# Lecture Notes: Substitutions in a Minibinder for Bacterial Ribosomal Protein uL22

The target is the large ribosomal subunit protein uL22 from Bacteria.

Target sequence: MRKNEADAFSVLRYARVSPKKLLFVVKDLQGKNALEVLEKLKFVRRKSARYLEKVIRSAIANAEHNKNIPADQLFIKSIVIGRGPMYKRWKPAAYGRATPIRRRTSHIFVYLERRLPE

Starting binder sequence: QEESEEEEKEFVKALYVFYEMGVTGEMDPRGTRIVLDAARKNPEVLEVAQELYEAADLNKSFLEKIKRLLAEQ

Co-folded model of the target and the binder:
């Protein structure tokens, strides 16, 4: 049986963005070169893209630091989006009162793999 | 600074082990010790691992073993 071939990984906990919003961006990133993904994400005007950039950069740094893998050889093996806890937030209401609302958070797991040129 | 960096490394390593065991279905004794040590120091390890297993539809045998071991003693 083949072992998980991830060469690097990182996790970002408690991202203040819903899993659904992240999944919309994630669906087109699987299997692509990590640096190319970062460049594409720079032009995505969504908060979810900023969180994905952060965790992908962290995973690249882990691969470079821990395994000496050049960043240009790293590809997105998997991005897993887990549900985080909800947090309470206050929305202004009439008469100086505030109405509680709940917001979803996410955990973002990024797994990279090295692909050598043939 | 140093303490926080070491704690994060332990957290990430434990989640990596959780992922490997969940993909393979294996219950490696070394991986078990790594995960237990991390989860005892930081309860978030187990909490986050549960969400990883659900989101990635992993084999829950290892997760249930860790839950049982943490509940003992």
């Amino acid at each position: 049986m083949r072992k998980n071939e991830a060469d690097a990984f990182s996790v970002l906990r408690y991202a203040r963005v819903s899993p659904k919003k992240l999944l919309f961006v994630v669906k087109d990133l699987q299997g692509k070169n990590a640096l190319e993904v970062l460049e594409k994400l720079k032009f995505v005007r969504r908060k979810s893209a900023r969180y994905l950039e952060k965790v992908i950069r962290s995973a690249i740094a882990n691969a470079e630091h821990n395994k000496n893998i050049p960043a240009d050889q790293l590809f997105i093996k998997s991005i897993v989006i887990g549900r985080g806890p909800m947090y309470k937030r206050w929305k202004p209401a009439a008469y100086g009162r505030a109405t509680p609302i709940r917001r979803r958070t996410s955990h973002i797991f990024v797994y990279l793999e090295r692909r050598l040129p043939e | 600074q140093e303490e926080s960096e070491e704690e994060e490394k332990e957290f990430v390593k434990a989640l990596y082990v959780f992922y490997e065991m969940g993909v393979t279905g294996e219950m490696d004794p070394r991986g078990t010790r790594i995960v237990l040590d991390a989860a005892r120091k930081n309860p978030e390890v187990l909490e986050v691992a549960q969400e990883l297993y659900e989101a990635a539809d992993l084999n829950k045998s290892f997760l249930e073993k860790i839950k049982r071991l943490l509940a003992e003693q």

Every structure and every outcome in these notes is computed; no laboratory affinity measurement supports any of them.

## Trial 1: Ser61Ala

The first substitution is in the binder's fourth helix, where Ser61 makes no lasting contact with the target. Alanine removes the hydroxyl group and leaves a small, nonpolar side chain.

Predicted binding is essentially unchanged, and the parent stays as it is. Ala61 has no steady contact with uL22 either. A small change at a position away from the interface probably gives the target little to respond to.

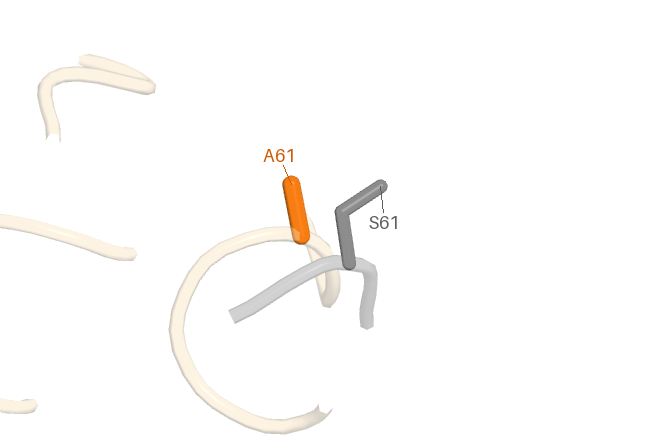
Close-up of Ser61Ala, with the old side chain in gray and the new one in orange; target residues would be blue, but none is close enough to be drawn. Only one of the repeated predictions is pictured each time, with dashes for its possible hydrogen bonds; the description keeps to bonds found in a majority of the models.

## Trial 2: Glu51Lys

Glu51 is in the binder's third helix. In the parent it lies against the target's Arg83 and His107, and its negative charge forms a salt bridge with Arg83. Lysine is also long and charged, but its charge is positive.

The predicted effect is negative, so Glu51 is kept. The model finds no reliable placement for Lys51. The likely reason is charge: a lysine here faces the positively charged Arg83, so attraction gives way to repulsion.

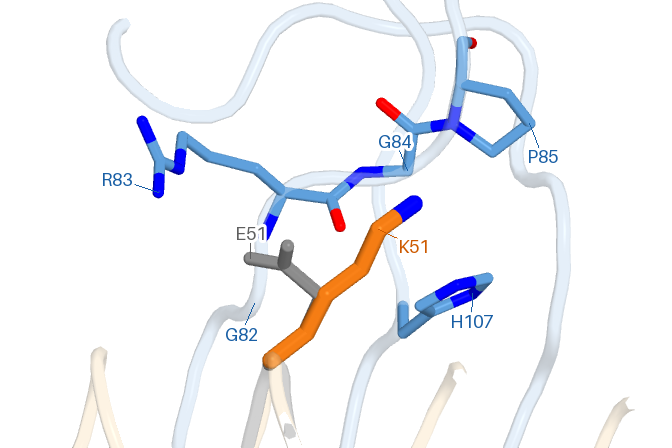
Close-up of Glu51Lys, the variant laid onto the earlier design's pose, with target residues Gly82, Arg83, Gly84, Pro85 and His107.

## Trial 3: Ala56Phe

Ala56, also in the third helix, rests its small methyl side chain against the target's Val80, a strand residue. Phenylalanine keeps the position nonpolar but adds a large aromatic ring.

Computed binding goes down, and the parent again carries over unchanged. No trustworthy position emerges for Phe56. The ring is perhaps too bulky for the space beside Val80, even though its greasy character matches that neighbor.

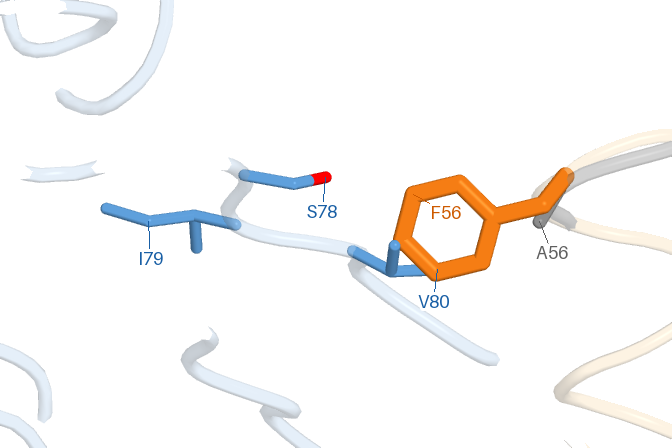
Close-up of Ala56Phe, the variant laid onto the earlier design's pose, with target residues Ser78, Ile79 and Val80.

## Trial 4: Glu51Ser

This trial returns to position 51, where the parent still has the glutamate that touches Arg83 and His107 and pairs with Arg83 through opposite charges. Serine is much shorter and uncharged, though still polar.

The modelled interaction gets stronger, and Ser51 enters the parent. The serine side chain forms a hydrogen bond to the backbone of the target's Arg83, while the salt bridge and the packing are gone. A small polar group may simply suit this spot better than a long charged one, although a count of contacts would not have suggested it.

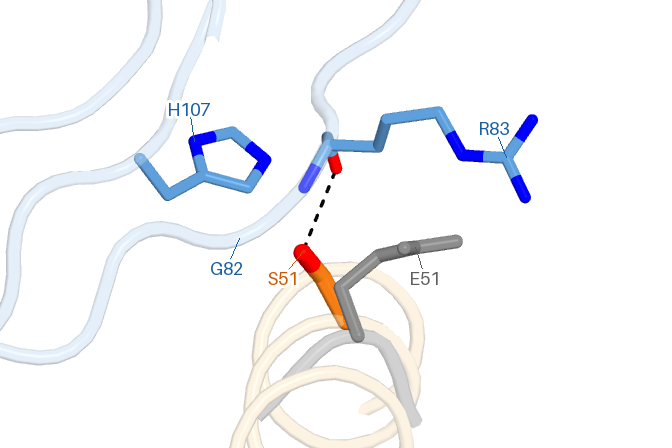
Close-up of Glu51Ser, with target residues Gly82, Arg83 and His107.

## Trial 5: Asp57Lys

Asp57 is in the loop that follows the third helix and has no steady contact with uL22. The substitution exchanges its negative charge for a positive one on a longer side chain.

This substitution is predicted to boost binding, and Lys57 joins Ser51 in the parent. The new lysine has no steady target contact either, so the modelled contacts do not explain the gain. It is best recorded as a favorable prediction without a known cause.

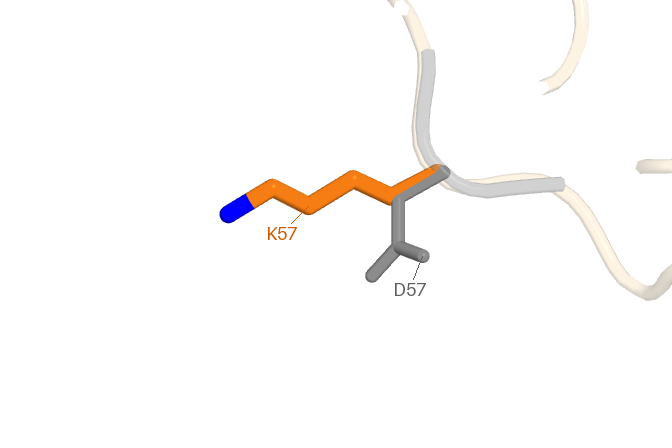
Close-up of Asp57Lys; no target residue is close enough to be drawn.

## Trial 6: Ala56Ile

Position 56 comes up again, with alanine still resting on the target's Val80. Isoleucine is nonpolar too, larger than alanine but without the aromatic ring of phenylalanine.

Predicted binding holds about level, and Ala56 stays in the parent. Ile56 keeps the contact with Val80, and elsewhere the binder's Tyr16 now packs against the target's Tyr111. The preserved nonpolar contact probably accounts for the level result; the additional one brings no visible benefit.

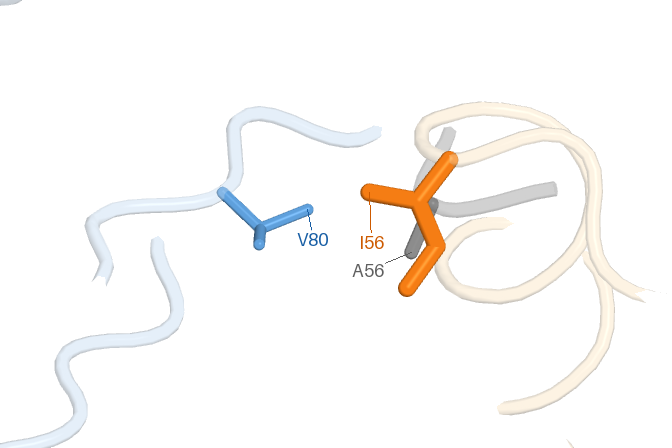
Close-up of Ala56Ile, with target residue Val80.

## Trial 7: Glu44Ile

Glu44, in the third helix, does several jobs at once. It forms a salt bridge with the target's Arg13, and it both hydrogen-bonds to and packs against Tyr14. Isoleucine offers a nonpolar side chain with no charge.

The computed loss is large, and the parent keeps Glu44. Ile44 has only a faint contact with Tyr14, and the link to Arg13 has disappeared. The plain inference is that Arg13 needs a negatively charged partner, which a greasy side chain cannot be.

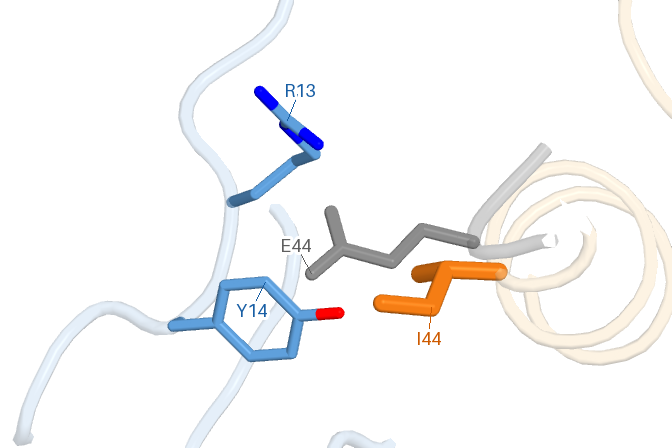
Close-up of Glu44Ile, with target residues Arg13 and Tyr14.

## Trial 8: Ser51Glu

Here the parent's Ser51, which hydrogen-bonds to the backbone of the target's Arg83, is changed to glutamate. This restores the starting residue at position 51, but in a binder that now also carries Lys57.

Computed binding drops, and Ser51 remains. Glu51 lies against Arg83, yet the model shows no salt bridge this time. The result agrees with the earlier exchange in the opposite direction: the short polar side chain again appears to suit the position better than the long acidic one.

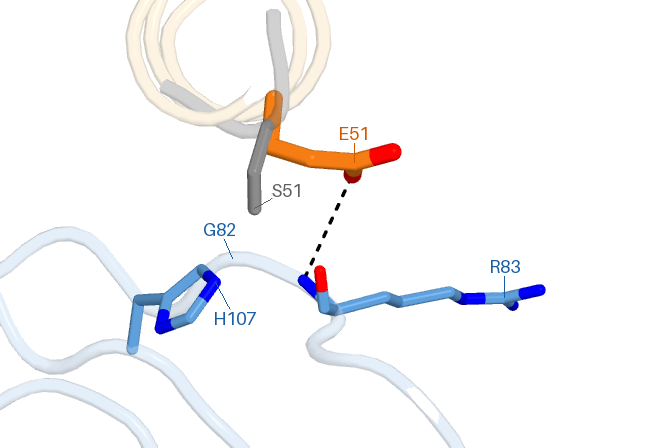
Close-up of Ser51Glu, with target residues Gly82, Arg83 and His107.

## Trial 9: Val23Gln

Val23 is near the end of the first helix and has no steady contact with the target. Glutamine replaces its nonpolar side chain with a longer, polar one.

The predicted effect is positive, and Gln23 is carried forward with Ser51 and Lys57. The new side chain just reaches the target's Asn4, a loop residue. Two polar side chains are reasonable neighbors, but so slight a contact can be only a tentative explanation.

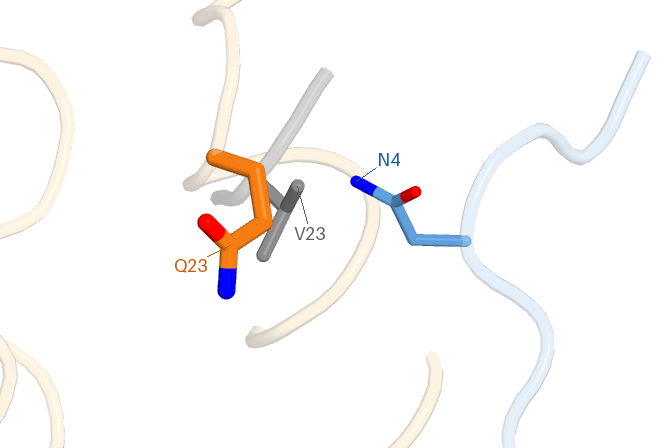
Close-up of Val23Gln, with target residue Asn4.

## Trial 10: Leu52Ala

Leu52, in the third helix, packs against two nonpolar residues on the target's strands, Val80 and Phe109. Alanine is nonpolar as well, but much smaller.

The model predicts a severe loss of binding, so Leu52 is retained. Ala52 has no dependable modelled placement. The short side chain probably cannot fill the space that leucine occupies between Val80 and Phe109.

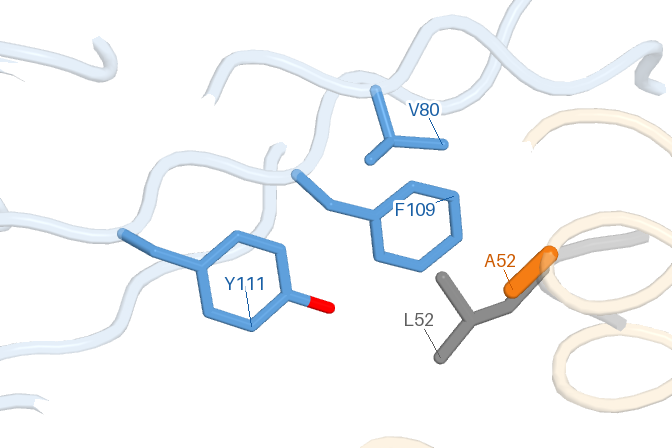
Close-up of Leu52Ala, the variant laid onto the earlier design's pose, with target residues Val80, Phe109 and Tyr111.

## Trial 11: Leu15Phe + Glu54Ser

Two substitutions are made together. Leu15, in the first helix, packs against the target's Phe9 and Val11, and here it becomes phenylalanine. Glu54, in the third helix, makes only a marginal contact with Arg83, and it becomes serine.

Together they are predicted to diminish binding greatly, and neither is adopted. Phe15 still packs on Phe9 but no longer on Val11, and Ser54 has no steady target contact. Either change could be responsible, and the pair alone cannot separate them.

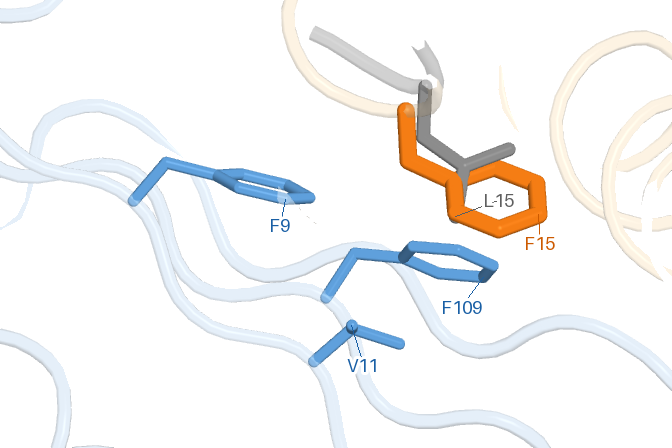
Close-up of Leu15Phe, from the trial that also carries Glu54Ser, with target residues Phe9, Val11 and Phe109.

## Trial 12: Leu52Asp

Leu52 is tested again, still packed on the target's Val80 and Phe109. Aspartate is shorter than leucine and brings a negative charge.

Predicted binding collapses here too, and the parent keeps its leucine. The model has no firm position for Asp52. A charged group is a poor match for nonpolar Val80 and Phe109, and this side chain is also too short to replace leucine's bulk.

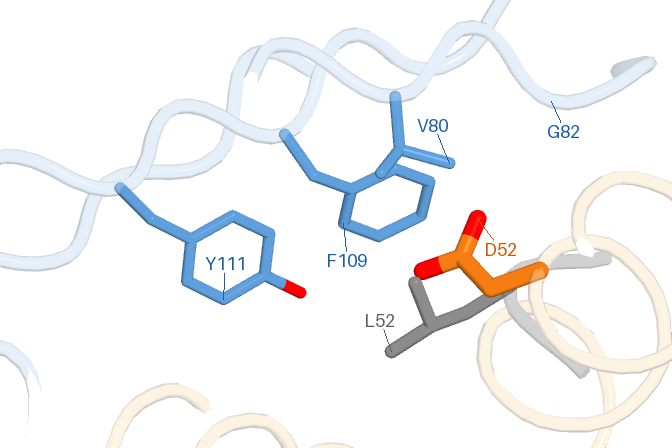
Close-up of Leu52Asp, the variant laid onto the earlier design's pose, with target residues Val80, Gly82, Phe109 and Tyr111.

## Trial 13: Glu44Asp

Glu44 still holds its salt bridge with the target's Arg13 and its hydrogen bond and packing with Tyr14. Aspartate has the same negative charge on a side chain one carbon shorter.

The computed result barely moves, and Glu44 stays in place. Asp44 reproduces all three interactions. Next to the isoleucine result at this position, this suggests that the negative charge matters more than the exact length of the side chain carrying it.

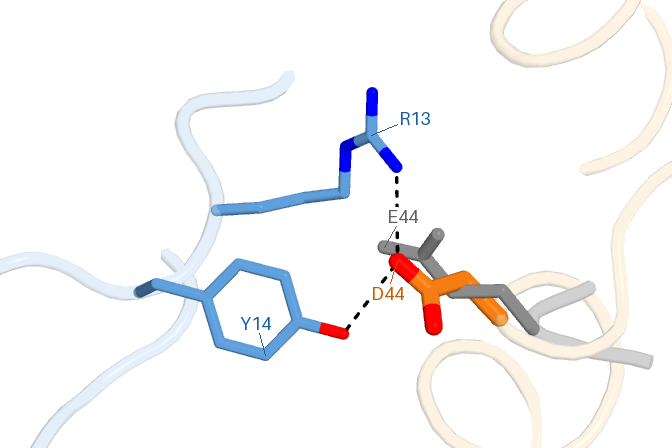
Close-up of Glu44Asp, with target residues Arg13 and Tyr14.

## Trial 14: Ala55Leu

Ala55, in the third helix, only grazes the target's Val80, Ile81 and Gly82. Leucine remains nonpolar but takes up considerably more room.

A large predicted loss follows, and Ala55 is kept. Leu55 cannot be placed with confidence. The probable cause is size: where the parent has a small side chain close to the target strand, there may be no room for a larger one.

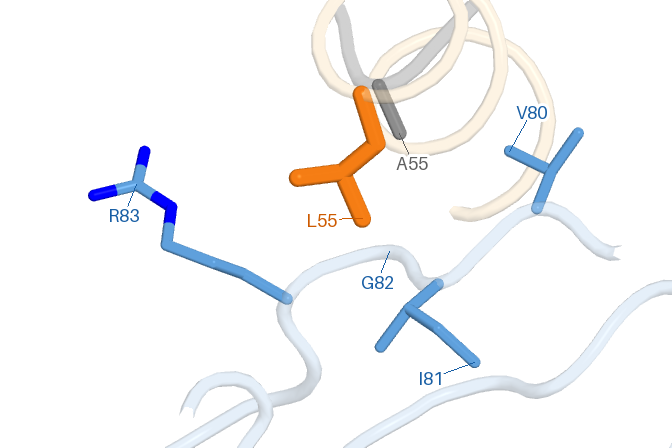
Close-up of Ala55Leu, the variant laid onto the earlier design's pose, with target residues Val80, Ile81, Gly82 and Arg83.

## Trial 15: Ala56Leu

The parent's Ala56 still rests on the target's Val80. Leucine has the same number of atoms as the isoleucine tried earlier, but its branch is one carbon farther out.

The modelled interaction gets weaker, and alanine remains. Leu56 itself does pack on Val80, but its surroundings rearrange. The binder's Phe11 gains a contact with Val11, and Glu47 gains hydrogen bonds to Tyr14 and His107. Meanwhile Glu44 loses its hydrogen bond to Tyr14, and Leu52 loses its packing on Val80. Those losses may outweigh the gains, and since isoleucine is tolerated here, side-chain shape seems to count as well as size.

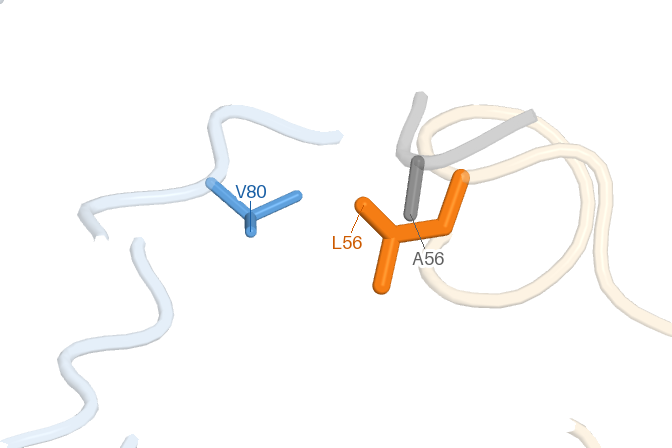
Close-up of Ala56Leu, with target residue Val80.

## Trial 16: Glu54Met

Glu54 has its marginal contact with the target's Arg83. Methionine is similar in length but uncharged and largely nonpolar.

The predicted effect is strongly negative, so Glu54 stays. Met54 has no steady target contact, and the binder's Tyr16 also loses a hydrogen bond to the backbone of the target's Ala6. Losing a negative charge near Arg83 may contribute, but so faint a contact hardly accounts for so large a drop.

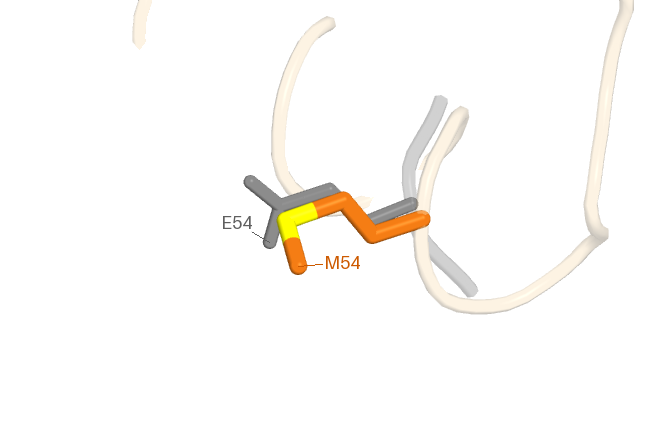
Close-up of Glu54Met, the old binder laid onto the new pose; no target residue is close enough to be drawn.

## Trial 17: Leu15Met + Tyr16Gly

This pair changes two neighbors in the first helix. Leu15 packs on the target's Phe9 and Val11, and it becomes methionine. Tyr16 packs on Phe9 and hydrogen-bonds to the backbone of Ala6, and it becomes glycine, which has no side chain beyond a hydrogen.

Computed binding goes up, and both substitutions enter the parent. Met15 still packs on Phe9 but not on Val11, and Gly16 makes only slight contact with Phe9. The pair therefore improves the prediction while losing visible contacts, which the contacts cannot explain. Nor can the gain be assigned to one substitution, as neither is tested alone.

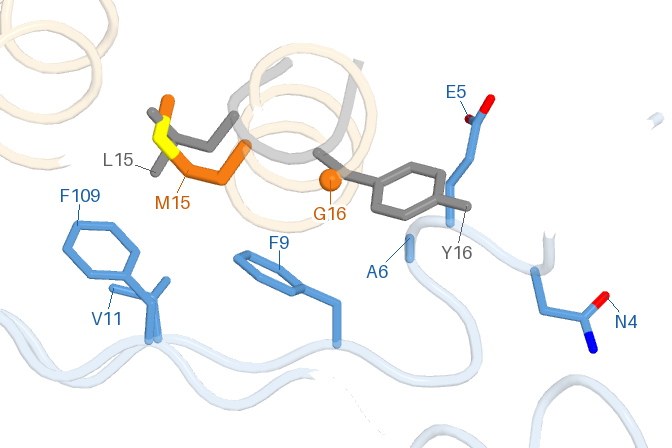
Close-up of Leu15Met + Tyr16Gly, with target residues Asn4, Glu5, Ala6, Phe9, Val11 and Phe109.

## Trial 18: Glu10Leu + Lys60Pro

Neither position in this pair has a steady contact with the target. Glu10, in the first helix, changes from acidic to nonpolar; Lys60, in the fourth helix, changes from a flexible basic residue to rigid proline.

The prediction stays about where it was, and the parent is not altered. Leu10 and Pro60 make no steady contact either, which fits the flat result. Still, two small opposing effects could be canceling, and a paired trial would not reveal them.

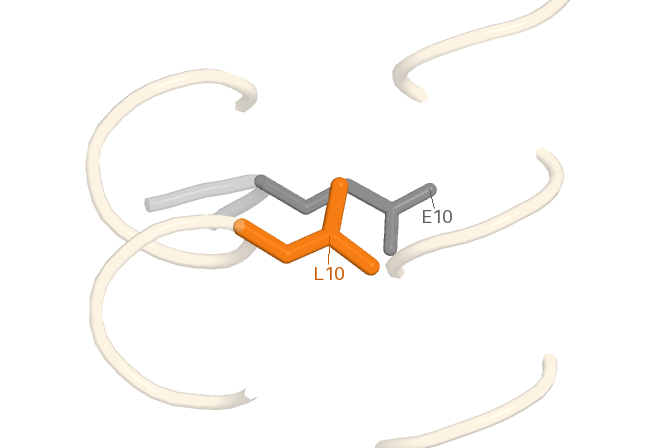
Close-up of Glu10Leu, from the trial that also carries Lys60Pro; no target residue is close enough to be drawn.

## Trial 19: Glu26Tyr + Leu52Arg

Glu26, in the loop after the first helix, forms a salt bridge with the target's Arg2, and it becomes tyrosine. Leu52, packed on Val80 and Phe109, becomes arginine, which is long and positively charged.

The pair is predicted to diminish binding severely, and the parent keeps both original residues. Neither Tyr26 nor Arg52 has a reliable modelled position. Tyrosine cannot supply the negative charge that pairs with Arg2, and arginine is a poor match for a nonpolar patch. The shares of the two remain unknown, though the other substitutions at position 52 also brought large predicted losses.

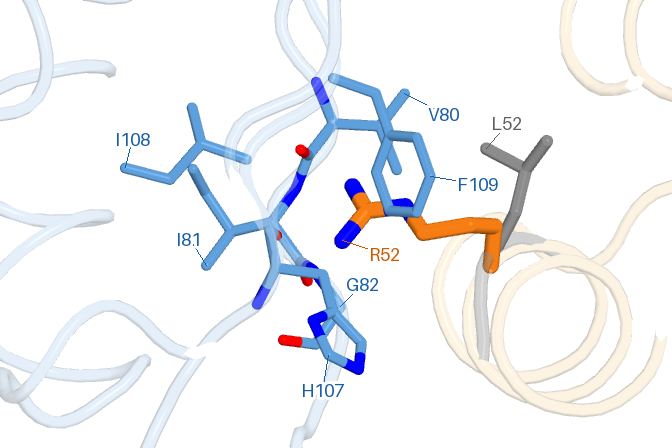
Close-up of Leu52Arg, from the trial that also carries Glu26Tyr, the variant laid onto the earlier design's pose, with target residues Val80, Ile81, Gly82, His107, Ile108 and Phe109.

## The Final Design

The overall best is the parent left after the last trial. It differs from the starting binder by Leu15Met, Tyr16Gly, Val23Gln, Glu51Ser and Asp57Lys, and its predicted binding is far better than the start's.

Final binder sequence: QEESEEEEKEFVKAMGVFYEMGQTGEMDPRGTRIVLDAARKNPEVLEVAQSLYEAAKLNKSFLEKIKRLLAEQ

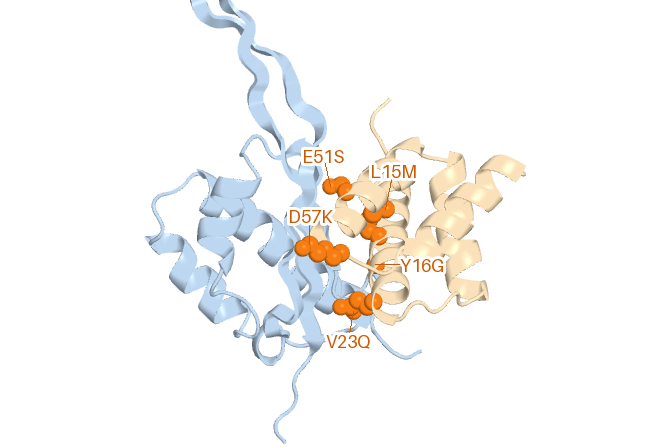
The whole final complex, with the target in pale blue, the binder in pale orange and the side chains that differ from the start shown as orange spheres.

## What This Target Wants from a Binder

The predictions favor a third helix with a clear division of labor. Position 52 needs a nonpolar side chain with leucine's bulk against the target's Val80 and Phe109; alanine and aspartate both fail there in the model, and arginine does too, though in a paired trial. Position 44 needs a negative charge for Arg13, with a hydrogen bond to Tyr14 alongside it, and glutamate and aspartate serve about equally.

Close to the target's Val80 to Arg83 strand, small side chains do best. Position 55 favors alanine over leucine. Position 56 accepts alanine or isoleucine, while leucine and phenylalanine are predicted to be worse. At position 51, serine is favored over both glutamate and lysine, so a salt bridge is not automatically the better choice. Glutamate at position 54 is worth keeping, certainly in preference to methionine; serine there was tried only alongside another change.

On the first helix, methionine at 15 with glycine at 16 is favored as a pair, for reasons the contacts do not show. Gln23 and Lys57 also help the prediction, one with a slight contact and the other with none. The remaining modelled contacts are untested by substitution: Glu8 with Arg13, Phe11 with Val11 and Arg13, Val12 with Phe9, Tyr19 with Ser78 and Tyr111, and Val48 with Arg13, His107 and Phe109. Glu26, paired with Arg2, was changed only together with Leu52. Keeping all of these is a sensible default, not a demonstrated need.

In short, the predictions favor acidic side chains opposite Arg13, a leucine over Val80 and Phe109, and small residues where the helix runs close to the strand. They advise against charge in the nonpolar patch, bulk at position 55, and judging a substitution by its number of contacts alone.